# Mutating a nanobody against an EfeO-type cupredoxin-like protein

The target is an EfeO-type cupredoxin-like domain-containing protein from Rhodospirillales, possibly just one domain of it. The site combines strands and loops, rich in charged side chains, where the nanobody's CDR2 and CDR3 loops dock.

Target sequence: MIRLSGAVMAAAVLSLSLSALPARAEEPTAVELTIKDHKFTPAEIHVPAGKPTVITIHNQDTTAEEFDSSALKVEKVVAGGGTGTVRLRPLGAGKYPFSGEYHADTAKGVVIAE

Starting nanobody: QVQLVESGGGLVQTGGSLRLSCAASGRTSSIYAMGWFRQAPGKEREFVSSIKLRKGWTFYANSVKGRFTISRDNAKNTVYLQMNSLKAEDTAVYYCAAGVQRGGDAYYEDEFDYWGQGTQVTVSS

Numbering runs sequentially along each chain, without an antibody scheme. All structures are computed, and every outcome comes from comparing predicted interfaces rather than from measurement. Each step mutates the parent sequence, the best nanobody so far.

## Step 1: D105R + Y107D

D105R + Y107D is predicted to weaken binding sharply. In the parent's CDR3, Asp105 forms a salt bridge with target Arg89, and Tyr107 packs against that arginine. The variant has no reliable pose, but a positive charge at 105 plausibly repels its former partner.

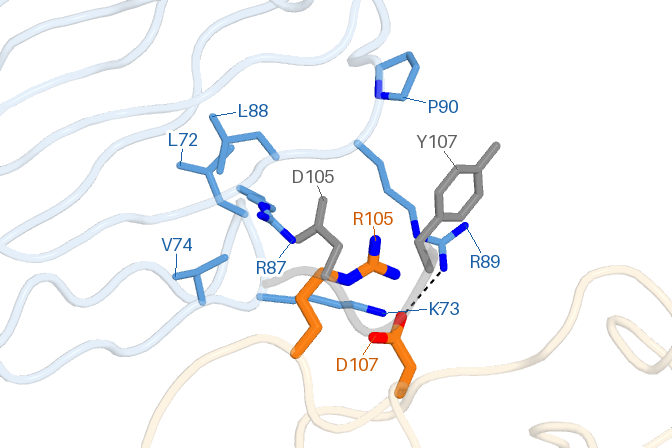
D105R + Y107D near target Arg87, Leu88 and Arg89, with old side chains gray, new ones orange and target residues blue. Here and below, any dashes link polar atoms that lie close in one sampled model; the text follows the consensus of the predictions, so the two can differ.

## Step 2: D110Y + E111S

D110Y + E111S ranks far worse. Binder Asp110 pairs with target Arg87, which Glu111 only grazes. Removing both CDR3 acids may leave that arginine without a countercharge, though the new pose is uncertain.

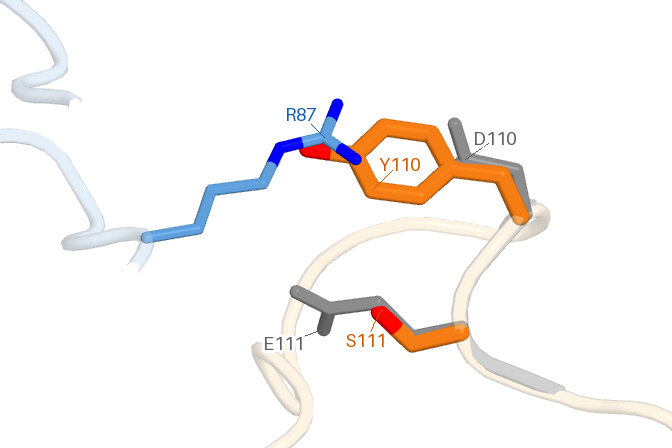
D110Y + E111S, overlaid on the parent's pose, beside target Arg87.

## Step 3: F59Y + D105E

With F59Y + D105E, the nanobody is predicted to bind more weakly. Phe59 in CDR2 rests against target Lys73 and Arg89, while Asp105 hydrogen-bonds to the target backbone. Both swaps are conservative, and without a dependable pose the loss goes unexplained.

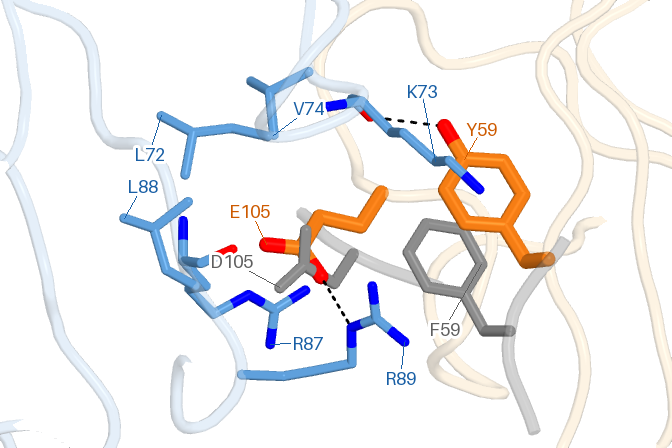
F59Y + D105E near target Lys73 and Arg89.

## Step 4: Y32H + D105I + D110E

Y32H + D105I + D110E is predicted to diminish binding greatly. Tyr32 in CDR1 merely brushes target Glu75, whereas the aspartates pair with target Arg89 and Arg87. No clear pose emerges, but isoleucine cannot supply Asp105's polar side-chain contacts.

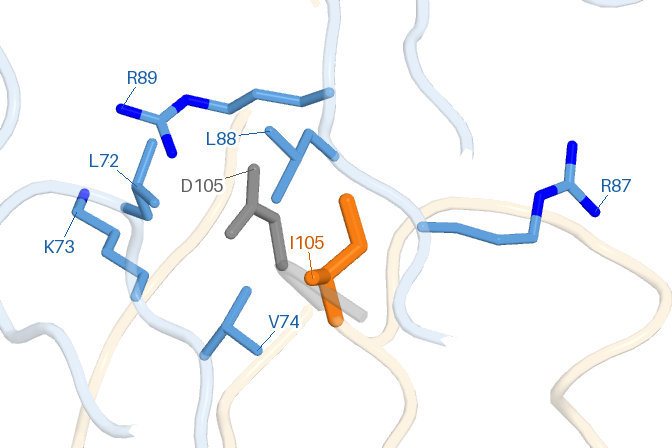
D105I near target Arg87, Leu88 and Arg89.

## Step 5: G103L + Y108R

G103L + Y108R ranks much worse, with no trustworthy pose. The parent's Gly103 bonds backbone to backbone with target Arg87. Its Tyr108 packs against target Arg87 and Arg89 and hydrogen-bonds to Leu88's backbone. Another arginine there probably brings repulsion.

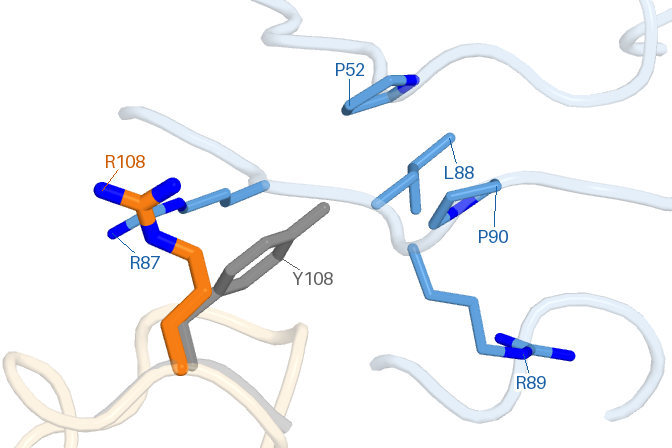
Y108R, overlaid on the parent's pose, near target Arg87 and Arg89.

## Step 6: D105Y + D110Y

D105Y + D110Y is predicted to weaken binding. Binder Tyr105 packs against target Pro52 and Arg87 through Arg89, but Asp105's polar contacts disappear. Tyr110 hardly reaches Arg87, and binder Tyr108 loses its hold. A new bridge from binder Lys55 to target Asp68 apparently cannot compensate.

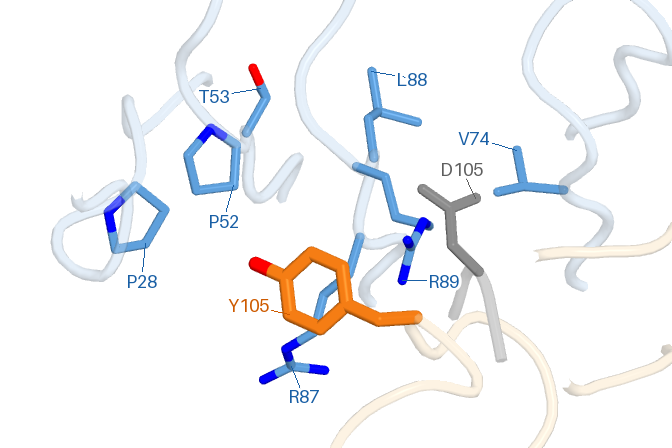
D105Y near target Pro52, Arg87, Leu88 and Arg89.

## Step 7: K55R + Q101R

K55R + Q101R is predicted to strengthen binding. In CDR2, Lys55 pairs only with target Glu75, while Arg55 also reaches Asp68, as suits its broad, charged tip. Binder Glu111 gains a bridge to target Arg87. Position 101 in CDR3 has no lasting contact either way, so Arg55 is the likelier contributor. This variant becomes the parent sequence.

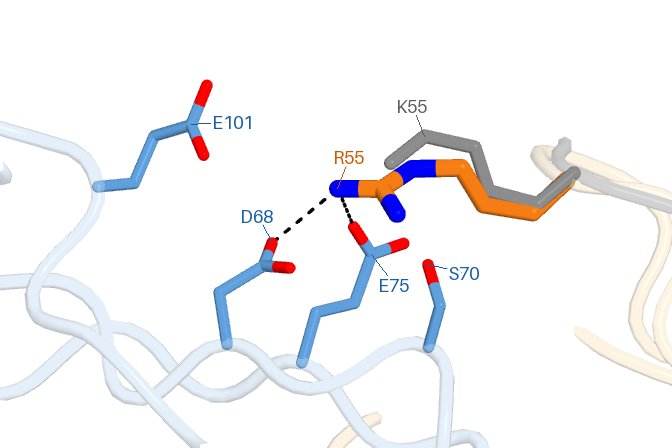
K55R among target Asp68, Ser70, Glu75 and Glu101.

## Step 8: G103F + D110E

G103F + D110E ranks worse. Both binder positions keep their bonds to target Arg87, and binder Arg102's backbone gains one to target Lys76. Binder Glu111 loses its bridge to Arg87, but the contacts offer little other explanation.

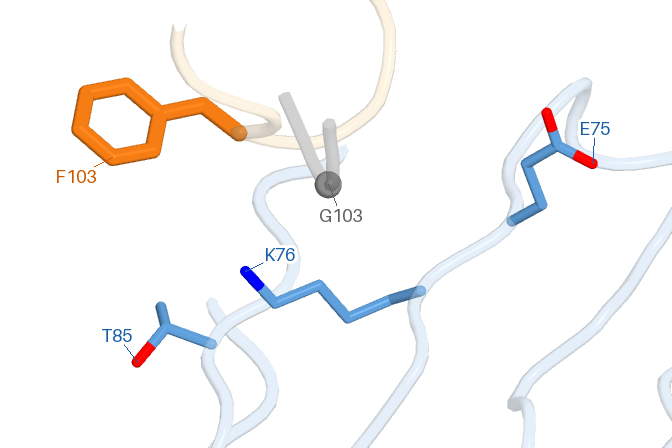
G103F near target Glu75, Lys76 and Thr85.

## Step 9: Y32H + K52M

Predicted binding diminishes with Y32H + K52M. Binder position 32 has no consistent contact before or after. Lys52 in CDR2 donates a hydrogen bond to target Lys73's backbone, which methionine's side chain cannot do, and that is the likely cost.

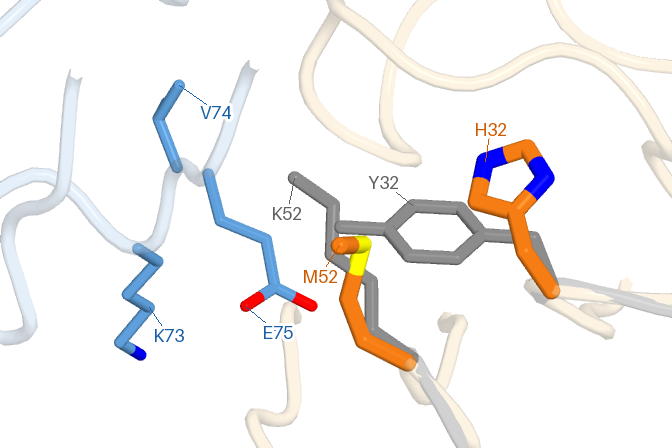
Y32H + K52M near target Lys73, Val74 and Glu75.

## Step 10: T58S + D105L + E111N

The T58S + D105L + E111N variant is predicted to bind far more weakly. The parent's Thr58 backbone bonds to target Lys73, while Asp105 and Glu111 pair with target Arg89 and Arg87. Losing both charges may matter, though the pose is too uncertain to tell.

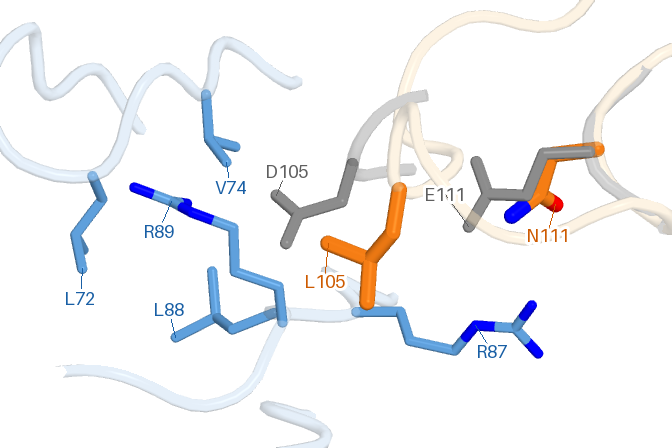
D105L + E111N, overlaid on the parent's pose, near target Arg87 and Arg89.

## Step 11: V100L + R102Q + G104L

V100L + R102Q + G104L, all in CDR3, is predicted to boost binding. Binder position 102 trades its salt bridge with target Glu75 for packing against Glu75 and Lys76 and a hydrogen bond to Val77's backbone. Neutral glutamine may sit more comfortably beside that lysine. Leu100 has no stable contact, and Leu104 only skims the target.

Binder Tyr32 and Asp105 gain hydrogen bonds to target Glu75 and Arg89, respectively, while Glu111's bridge goes. All three mutations carry forward.

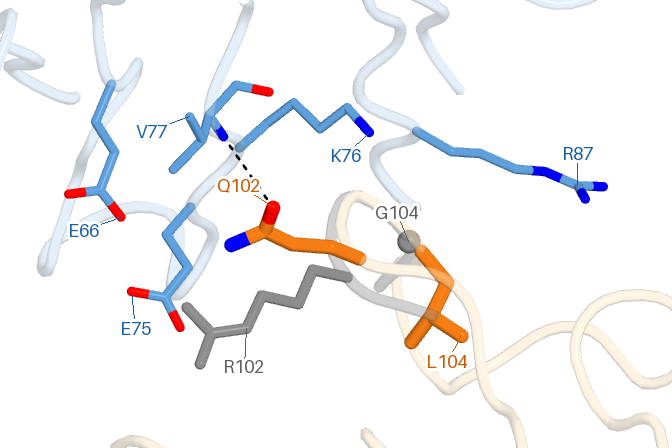
R102Q + G104L near target Glu75, Lys76, Val77 and Arg87.

## Step 12: F59Q + D105Q

With F59Q + D105Q, the nanobody is predicted to bind more tightly. Gln59 keeps Phe59's packing on target Lys73 and now hydrogen-bonds to Arg89. Gln105 gives up the salt bridge but bonds to the backbones of target Leu72, Lys73 and Arg89. Unlike a carboxylate, its amide can donate hydrogen bonds, which may let it link these stretches.

Binder Arg55 also reaches target Glu101, and framework Tyr60's backbone bonds to target Arg89, although binder Tyr32, Thr58 and Gly103 lose earlier hydrogen bonds. Both glutamines join the parent sequence.

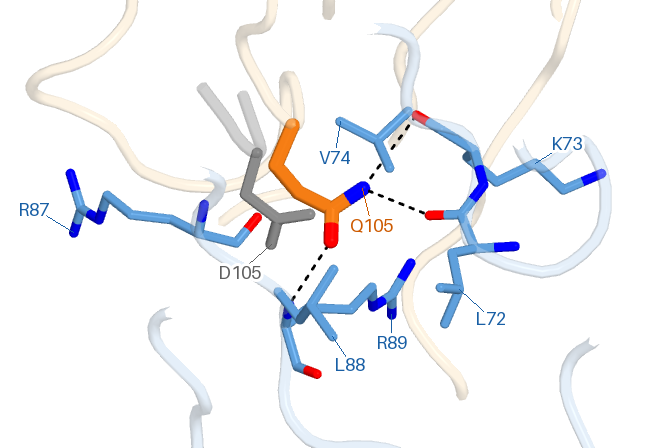
D105Q near target Leu72, Lys73 and Arg89.

## Step 13: G103S + E111Q

G103S + E111Q ranks far worse and yields no reliable pose. The parent's Gly103 now bonds backbone to backbone with target Glu75, while Glu111 scarcely meets target Arg87. The loop may need glycine's flexibility, though the lost charge could also matter.

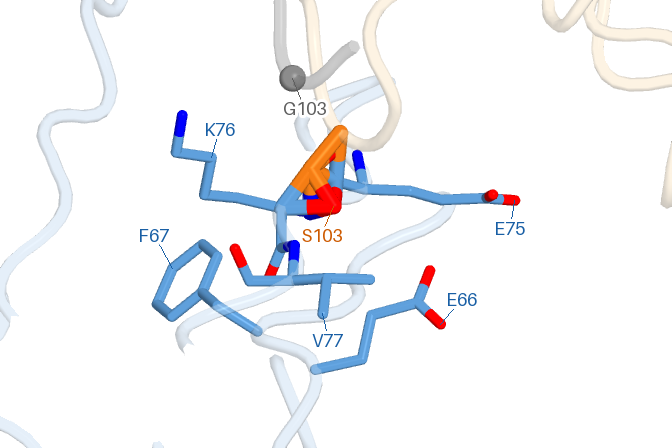
G103S near target Glu75, Lys76 and Val77.

## Step 14: Q59L + D110N

Q59L + D110N is predicted to diminish binding. Binder Leu59 packs against target Lys73 and Arg89 but loses the hydrogen bond, and neutral Asn110 cannot keep the salt bridge to target Arg87. Binder Tyr60 also releases Arg89, although Gln105 gains a bond to it. The polar losses probably dominate.

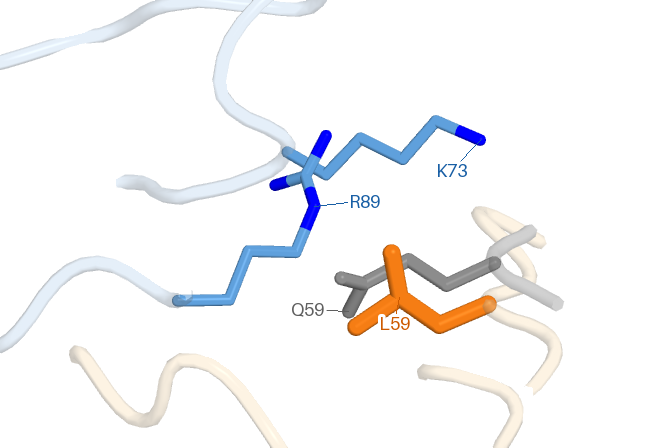
Q59L beside target Lys73 and Arg89.

## Step 15: T58Q + D110W

Predicted binding weakens steeply with T58Q + D110W. Thr58 in CDR2 has only slight contact with target Lys73, so losing Asp110's bridge to target Arg87 seems the likelier cause. The variant's pose is unresolved.

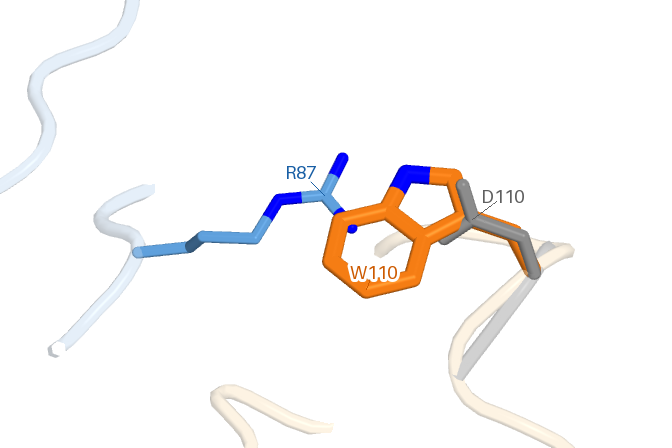
D110W, overlaid on the parent's pose, beside target Arg87.

## Step 16: L104G + Q105L

L104G + Q105L ranks worse, and the pose shifts. Binder position 104 stays peripheral. Leu105 packs along target Arg87 through Arg89 but lacks Gln105's bonds to the backbone, which may have anchored the loop. Binder Gln59 loses its contacts and Arg55 releases target Glu101, while Tyr32 and Arg55 find other partners.

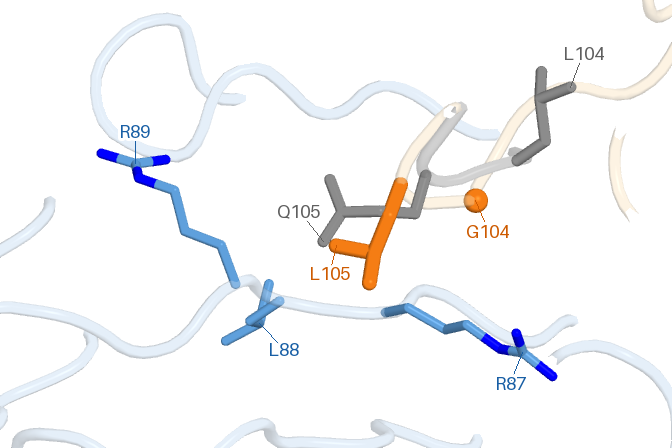
L104G + Q105L near target Arg87, Leu88 and Arg89, with the old binder overlaid on the new pose.

## Step 17: L104Y + E111D

L104Y + E111D is predicted to bind much more weakly. Both binder positions move beyond glancing contact: Tyr104 packs against target Thr85 and Arg87, and Asp111 pairs with Arg87. Despite further gains elsewhere, binder Lys52 and Gln59 lose their contacts with target Lys73, and Tyr60 its bond to Arg89. The bulky ring may disturb how CDR2 sits.

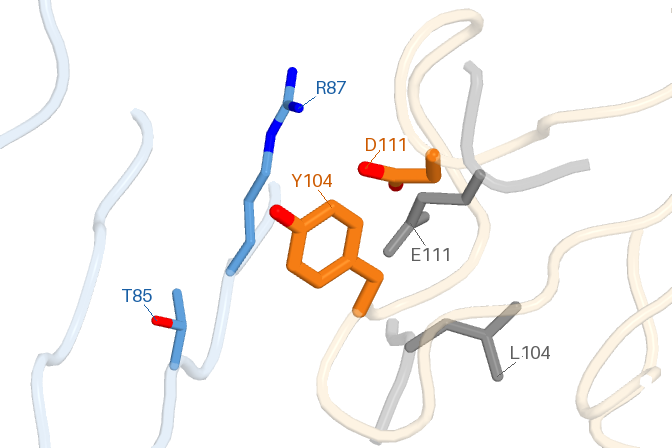
L104Y + E111D beside target Thr85 and Arg87.

## What this target wants

The best design comes from step 12. It carries K55R + F59Q + V100L + Q101R + R102Q + G104L + D105Q and ranks far better than the start, with a confidently predicted interface.

Final nanobody: QVQLVESGGGLVQTGGSLRLSCAASGRTSSIYAMGWFRQAPGKEREFVSSIKLRRGWTQYANSVKGRFTISRDNAKNTVYLQMNSLKAEDTAVYYCAAGLRQGLQAYYEDEFDYWGQGTQVTVSS

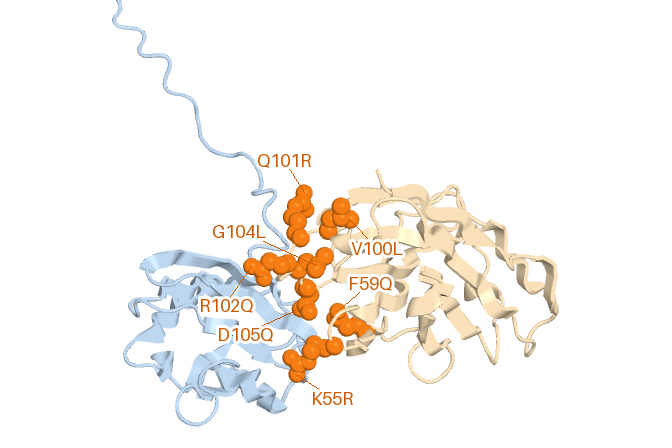
The final complex, target pale blue and binder pale orange, with side chains that differ from the start as orange spheres.

Mutations always came in groups, so individual preferences are inferences. The predictions favor matched charges: binder Arg54 and Arg55 facing target Glu75, with Arg55 also reaching Asp68 and Glu101, and binder Asp110 facing target Arg87.

They also favor hydrogen-bond donors aimed at the target's backbone, namely binder Lys52, Gln102 and Gln105, along with Gln59 bonding to target Arg89. Aromatics supply packing, with binder Trp57 across target Ser69, Ser70 and Lys73 through Glu75, and binder Tyr107 and Tyr108 around target Arg89.

The predictions argue against hydrophobic replacements at binder positions 52, 105 and 110, arginine at 105 or 108, and tyrosine at 104. Binder Gly103 and Asp110 are best left alone, since every variant that changes either ranks worse.